Side-chain swaps in a minibinder against a polymerase beta nucleotidyltransferase domain

The target is a polymerase beta nucleotidyltransferase domain-containing protein from Candidatus Ratteibacteria.

Target sequence: MKEKERELLEELKIAFAKERDIIALYLFGSATTNLFSTHSDIDLAILLEEPFNYRRTLLLSAQASLILKKDNIDLLALNTTPLFLTYRILREGKLLFCQDEEILSNFVESILQQYFDFKPDLESYYQDFQYSFKKAYGNR

Starting binder sequence: NEEFEKLLEIGEEINEKILELRKNEPEFFFFGLKDEFEYYKKLWKENRKYYRELKKEMKERLEKEKQ

In silico complex, binder last:
Amino acid sequence: MKEKERELLEELKIAFAKERDIIALYLFGSATTNLFSTHSDIDLAILLEEPFNYRRTLLLSAQASLILKKDNIDLLALNTTPLFLTYRILREGKLLFCQDEEILSNFVESILQQYFDFKPDLESYYQDFQYSFKKAYGNR
Amino acid sequence: NEEFEKLLEIGEEINEKILELRKNEPEFFFFGLKDEFEYYKKLWKENRKYYRELKKEMKERLEKEKQ
């Protein structure tokens, strides 16, 4: 990661940490999102405190683009992100900060439970995920 | 403007449908509900298109406020 980008990410972390409804902020790359194809080299994901709305996520995404000086940044709300993409973000993404560890831990536990309780059937419907899972964990 | 609000309403409506379908996403996977899963993915991709357009307008508004 370029030094200038690291500096802008620190500014983003500081700005977003002031927003009490942002429980956690993740950074993830385009390889994590190949199932849903993105147009960005760098994507952000947040876990928002409920109640939340579409307008709030949109505002935060616009603010992130201004801070990072990049128009092609996508910001995802983990609250509404598909299960398989959410799982990949939690596994492969970098946690930039967390303001409530209990809320985040409960969310992560719920996602993992949903994902692994039904794993045998999941592989028949998520070929892209099986490929990415092997890349993340090798040929175990 | 009126065009922005119309697009926002469309995006919000699609997002509400996604939230409802997301509650059942594990069932789509595990009970062979291929048509429901494809519809869910289609809605997600469609919402991302509206989201990106709306974000561009929101960013421009924020820039004007900081001038």

All structures and outcomes here are computed, with each variant judged by the score of its predicted interface and none tested in an assay.

The first variant combines N47V and K59V, both in the binder's second helix, and ranks far lower than the starting design. Binder Asn47 packs against and hydrogen-bonds to target Tyr54, whereas valine makes no lasting contact. Binder Val59 gives up the lysine's salt bridge to target Asp71 and lies against Ala62 and Leu66. This variant alone cannot divide the loss between the swaps, and the starting design remains the running best.

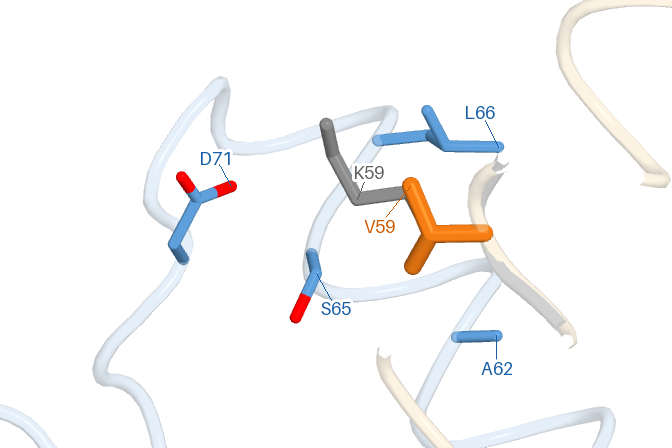
K59V beside target Ala62, Ser65, Leu66 and Asp71, with the old side chain in gray, the new one in orange and target residues in blue. Dashes in these pictures mark polar contacts in a single prediction; only those that persist from model to model count as bonds in the text.

With F29Y, in the first helix, predicted affinity falls. Binder Phe29 packs on target Leu122, while the tyrosine instead hydrogen-bonds to the backbone of target Thr81. Binder Glu25 also loses its hold on target Pro82 and Leu83. The new polar contact apparently does not repay these losses.

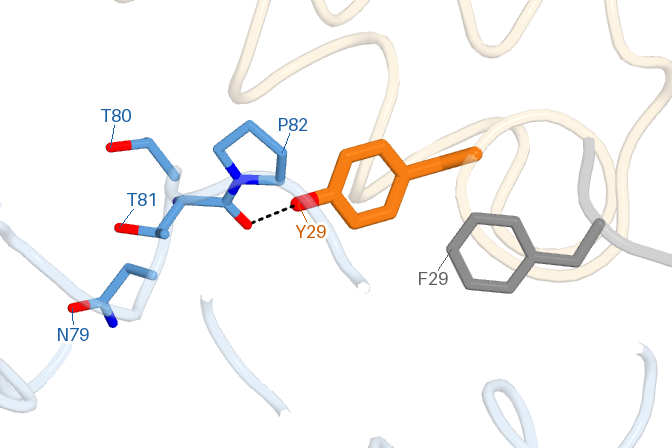
F29Y with target Asn79, Thr80, Thr81 and Pro82, the old binder laid onto the new pose.

K55W is far inferior by the score. Binder Lys55, in the second helix, packs on target Ser61 and Ala62 and hydrogen-bonds to Ser65 and the backbones of Asp71 and Ile73. With tryptophan, no reliable complex is predicted. A rigid ring probably cannot replace a slender chain whose amino tip serves several acceptors.

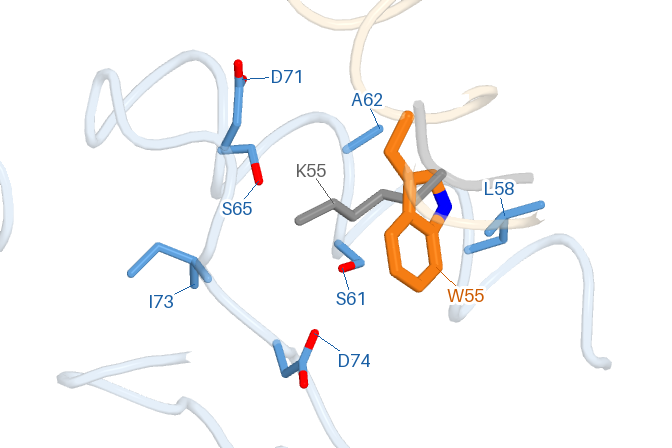
K55W near target Ser61, Ala62, Ser65, Asp71 and Ile73, the variant laid onto the earlier design's pose.

The first-helix pair N15K and F30T lowers predicted affinity sharply. In the running best, binder Asn15 rests on target Tyr54 and binder Phe30 on target Phe118. The variant adds a charge at one site and removes an aromatic ring at the other, and its placement on the target becomes uncertain. Either swap could be responsible.

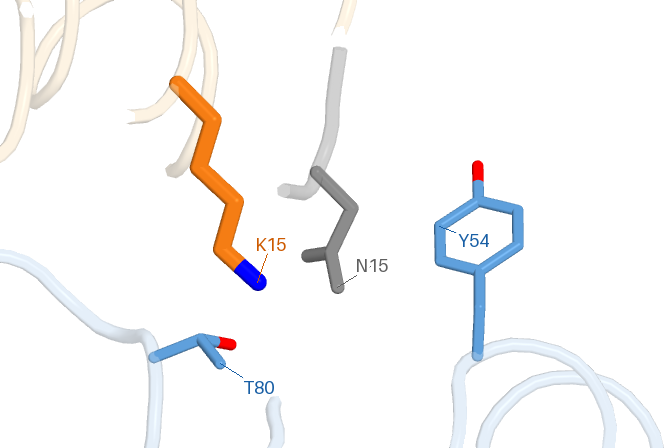
N15K with target Tyr54 and Thr80, the variant laid onto the earlier design's pose.

A variant carrying G11Q and L54W ranks far lower. Binder Gly11 only grazes target Tyr54, and binder Leu54 packs on that same tyrosine and on Leu58. Both swaps add bulk around one target ring, so crowding may be why no dependable pose emerges, though their effects are not separated.

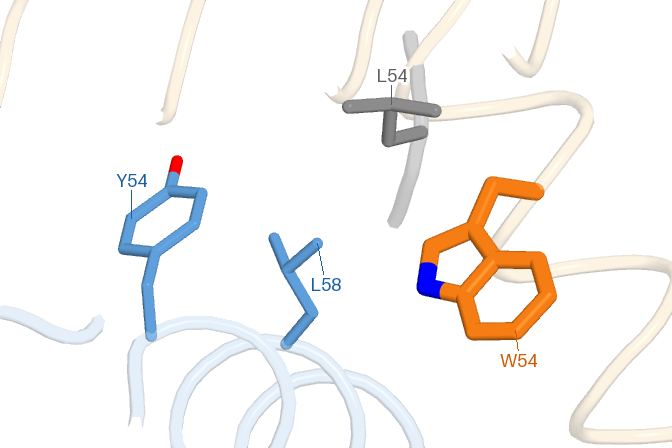
L54W beside target Tyr54 and Leu58.

For G32L with Y51N, predicted affinity falls steeply. Binder Gly32 lies in the loop between the helices and has no regular target partner. Binder Tyr51 packs on target Tyr54, Thr57, Leu58 and Ser61, with hydrogen bonds to Ser61 and the backbones of Thr57 and Leu75. The variant has no trustworthy binding pose. Asparagine is probably too short to fill the tyrosine's site, but leucine could also strain the loop.

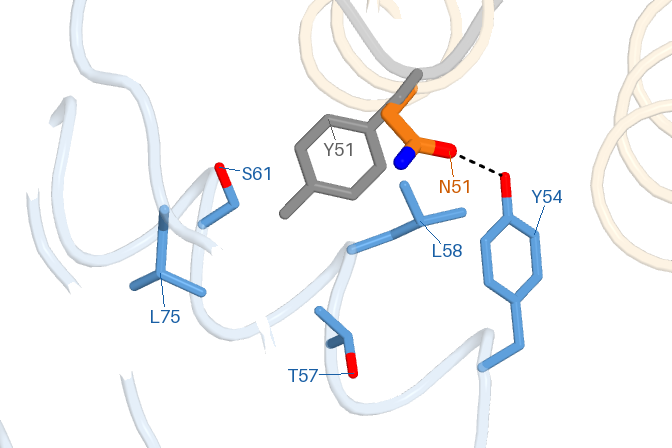
Y51N among target Tyr54, Thr57, Leu58, Ser61 and Leu75.

By the score, L8E is far inferior. Binder Leu8, in the first helix, packs against target Tyr54 and Arg55. Glutamate might seem a good partner for the arginine, yet the predicted complex becomes unreliable, suggesting that the leucine's nonpolar packing matters more.

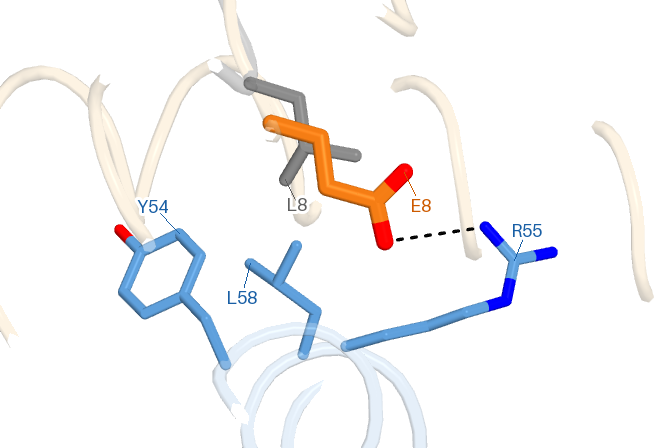
L8E with target Tyr54, Arg55 and Leu58.

With K59V alone, predicted affinity rises. Binder Lys59 packs on target Ser65 and Leu66 and pairs with Asp71. Valine sheds the salt bridge and sits on target Ala62 and Leu66, a nonpolar surface that plausibly suits a compact hydrophobic side chain. Elsewhere, binder Glu25 gains a hydrogen bond to the backbone of target Phe84, and binder Pro26 meets target Leu83. The first variant's loss therefore points to N47V, alone or in combination. K59V is carried forward in the new running best.

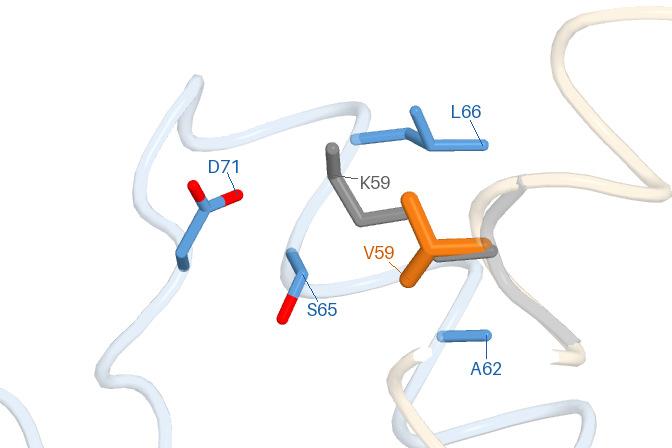
K59V with target Ala62, Ser65, Leu66 and Asp71.

K45I, in the second helix, ranks lower than the new running best. Binder Lys45 has no persistent target contact, while isoleucine packs on target Ser132 and makes a backbone hydrogen bond to Tyr137. However, the binder shifts, and its Arg22 and Glu25 let go of target Leu83. The new contacts seem to cost more valuable ones.

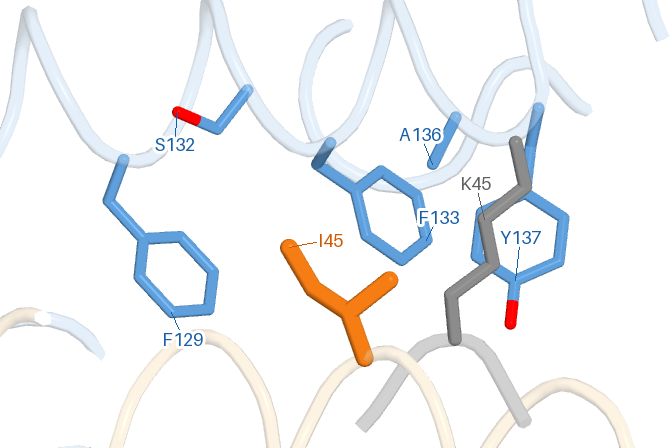
K45I near target Phe129, Ser132, Phe133, Ala136 and Tyr137.

Predicted affinity falls a long way when E5T and R22K enter the first helix together. Binder Thr5 lacks the glutamate's salt bridge to target Arg55. Binder Arg22 hydrogen-bonds to the backbones of target Leu78, Asn79 and Thr81 and packs on Leu83, but lysine keeps only the Asn79 bond. The pose moves, and binder Glu25 leaves target Leu83. Lysine may be unable to span the sites reached by arginine's broad guanidinium group, although neither swap is isolated.

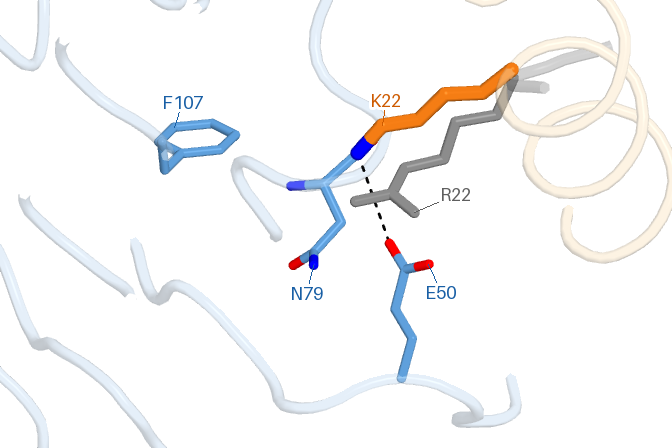
R22K with target Glu50, Asn79 and Phe107, the old binder laid onto the new pose.

The second-helix swaps R48I and L62Y give a variant that ranks far lower. Binder Arg48 forms a salt bridge with target Asp74 and a hydrogen bond to the backbone of Leu75, neither of which an isoleucine side chain can make. Binder Leu62 nestles among target Leu59, Ala62, Gln63 and Leu66, where tyrosine may be too large. No convincing pose remains to show which matters more.

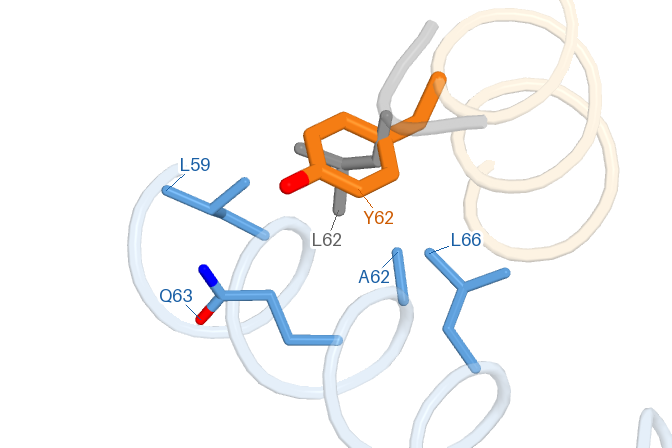
L62Y among target Leu59, Ala62, Gln63 and Leu66.

L8Q brings a large fall in predicted affinity. Binder Leu8 packs on target Tyr54 in the running best, and with glutamine the binder cannot be placed with confidence. Since neutral glutamine fares like glutamate, the likely problem is the loss of leucine's shape and nonpolar surface, regardless of charge.

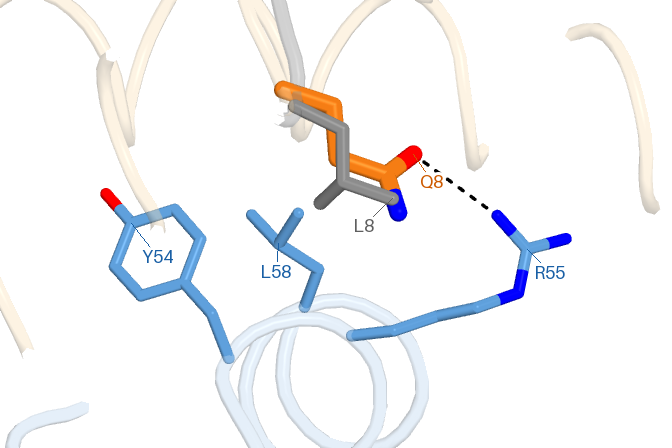
L8Q beside target Tyr54, Arg55 and Leu58.

Together, L8I and Y40H are far inferior by the score. Binder Ile8 touches target Arg55 in place of Tyr54, and binder His40, in the second helix, loses the tyrosine's packing on target Pro82. The binder is displaced, and its Arg22 and Glu25 part from target Leu83. Even isoleucine may not reproduce leucine's fit, but the histidine could equally explain the result.

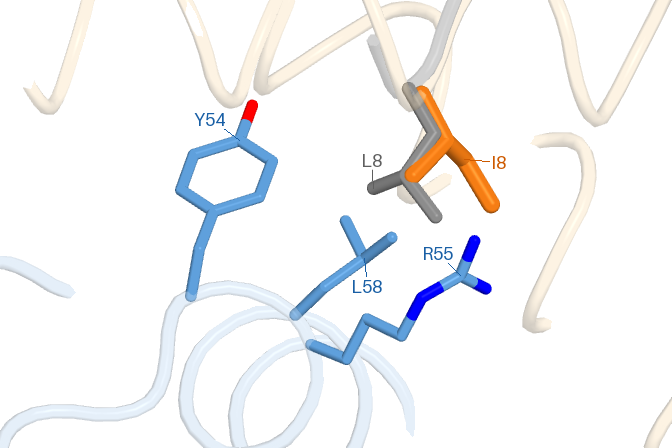
L8I with target Tyr54, Arg55 and Leu58.

The single swap F37Q ranks far lower. In the running best, binder Phe37 packs from the second helix onto target Phe129, Ser132 and Phe133. Glutamine holds no steady contact, the pose changes, and binder Arg22 and Glu25 again lose target Leu83. A large nonpolar ring here appears to help seat the whole binder.

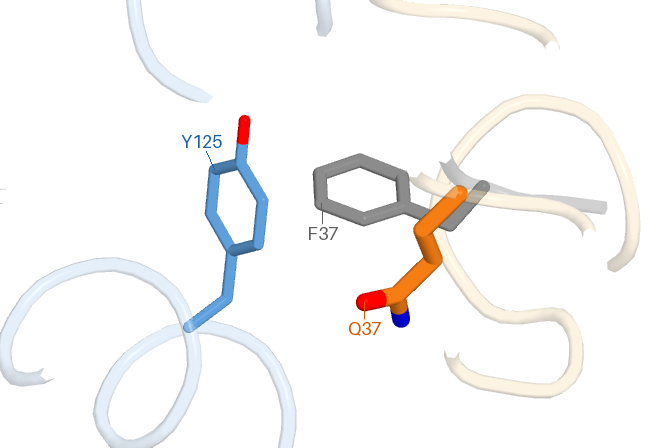
F37Q with target Tyr125, the old binder laid onto the new pose.

Combining N24Y and E27M, late in the first helix, makes predicted affinity rise. Binder Asn24 has no stable partner, whereas tyrosine packs on target Tyr125 and Asp128 and hydrogen-bonds to the aspartate. Binder Glu27 touches only target Phe118, while methionine also reaches Pro120, Leu122 and Tyr125. Covering this largely hydrophobic patch probably outweighs the loss of the hydrogen bond between binder Asn47 and target Tyr54. The gain belongs to the pair, and both swaps join K59V in the running best.

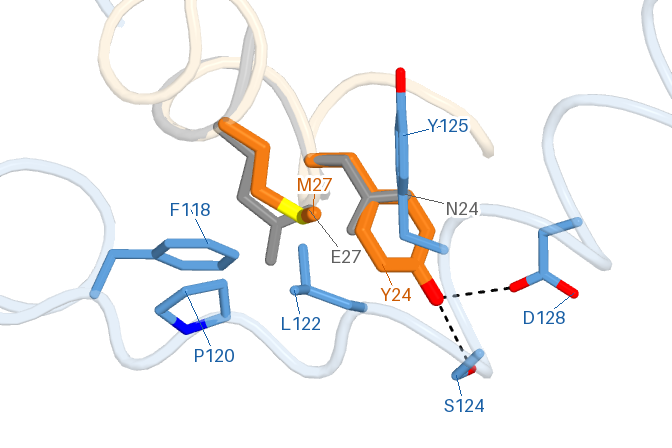
E27M and N24Y with target Phe118, Pro120, Leu122, Tyr125 and Asp128, the old binder laid onto the new pose.

K41R leaves predicted affinity essentially unchanged. At this second-helix position, lysine and arginine both pack on target Phe36, so either long, basic side chain seems to serve. The running best keeps its lysine.

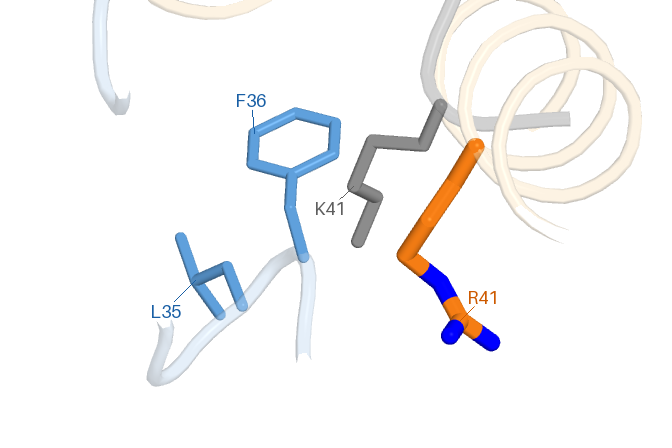
K41R beside target Leu35 and Phe36.

F31Q, at the end of the first helix, ranks about level with the running best. Binder Phe31 packs on target Pro120 and Leu122, while glutamine lies against Phe118. Several nearby contacts loosen, but binder Leu8 gains target Arg55 and binder Tyr51 hydrogen-bonds to target Ser61. These changes may offset one another, and the swap is not kept.

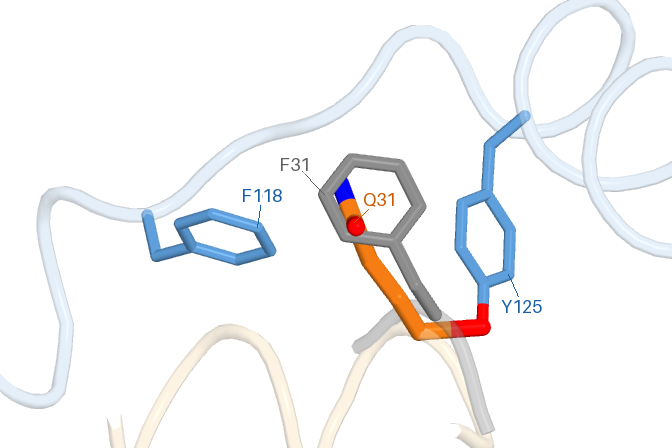
F31Q with target Phe118 and Tyr125, the old binder laid onto the new pose.

Y24V is neither superior nor inferior by the score. Binder Val24 gives up the tyrosine's contacts with target Asp128 but packs on Tyr125 and Phe129. The hydrogen bond to the aspartate thus looks dispensable. Because valine still touches the patch, this does not show that E27M alone produced the earlier gain. The running best retains Tyr24.

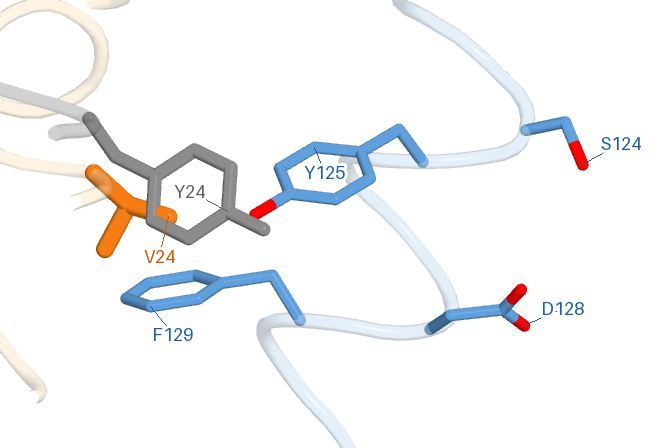
Y24V among target Ser124, Tyr125, Asp128 and Phe129.

With E5S, predicted affinity holds roughly steady. Serine abandons the salt bridge between binder Glu5 and target Arg55, a pairing at the interface's edge that evidently contributes little. This makes R22K the likelier cause of the loss seen with E5T and R22K, though both the replacement and the background differ. The swap is not adopted.

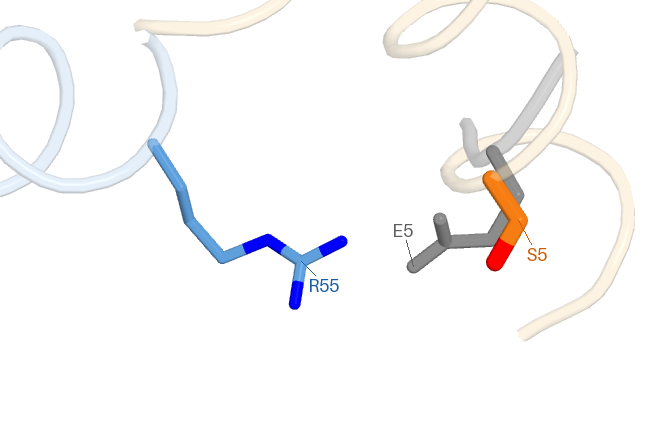
E5S with target Arg55.

The best design overall carries N24Y, E27M and K59V. It ranks far higher than the starting design, and its interface is predicted with confidence.

Final binder sequence: NEEFEKLLEIGEEINEKILELRKYEPMFFFFGLKDEFEYYKKLWKENRKYYRELKKEMVERLEKEKQ

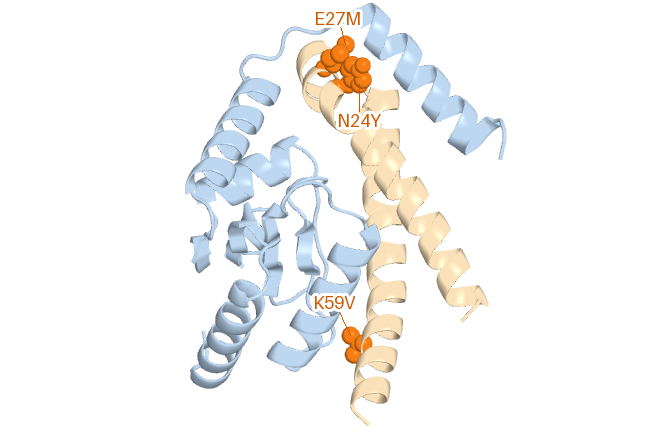
The whole final complex, with the target in pale blue, the binder in pale orange and the side chains that differ from the start as orange spheres.

Against this target, the predictions favor nonpolar packing held in register by a few polar anchors. Along the target helix running from Tyr54 to Leu66, they favor leucine at binder position 8, a compact valine at 59 and lysine at 55, which also reaches the backbones of target Asp71 and Ile73. At the target's Phe118 to Phe129 patch, they favor binder Met27 paired with tyrosine or valine at 24. Binder positions 29 and 37 both do better with phenylalanine than with the more polar residues tried.

Binder Tyr51, Arg48 and Arg22 make extensive polar contacts, many to the target backbone, and look worth keeping, as does Asn47, though all were changed only in double swaps. Binder Trp44, never varied, packs broadly around target Phe36 and Pro82. Binder positions 5, 31 and 41 tolerate the single swaps tried. The predictions disfavor polar residues at binder position 8, a bulky ring at 55, and changes that pull binder Arg22 and Glu25 away from target Leu83, even when new contacts form elsewhere.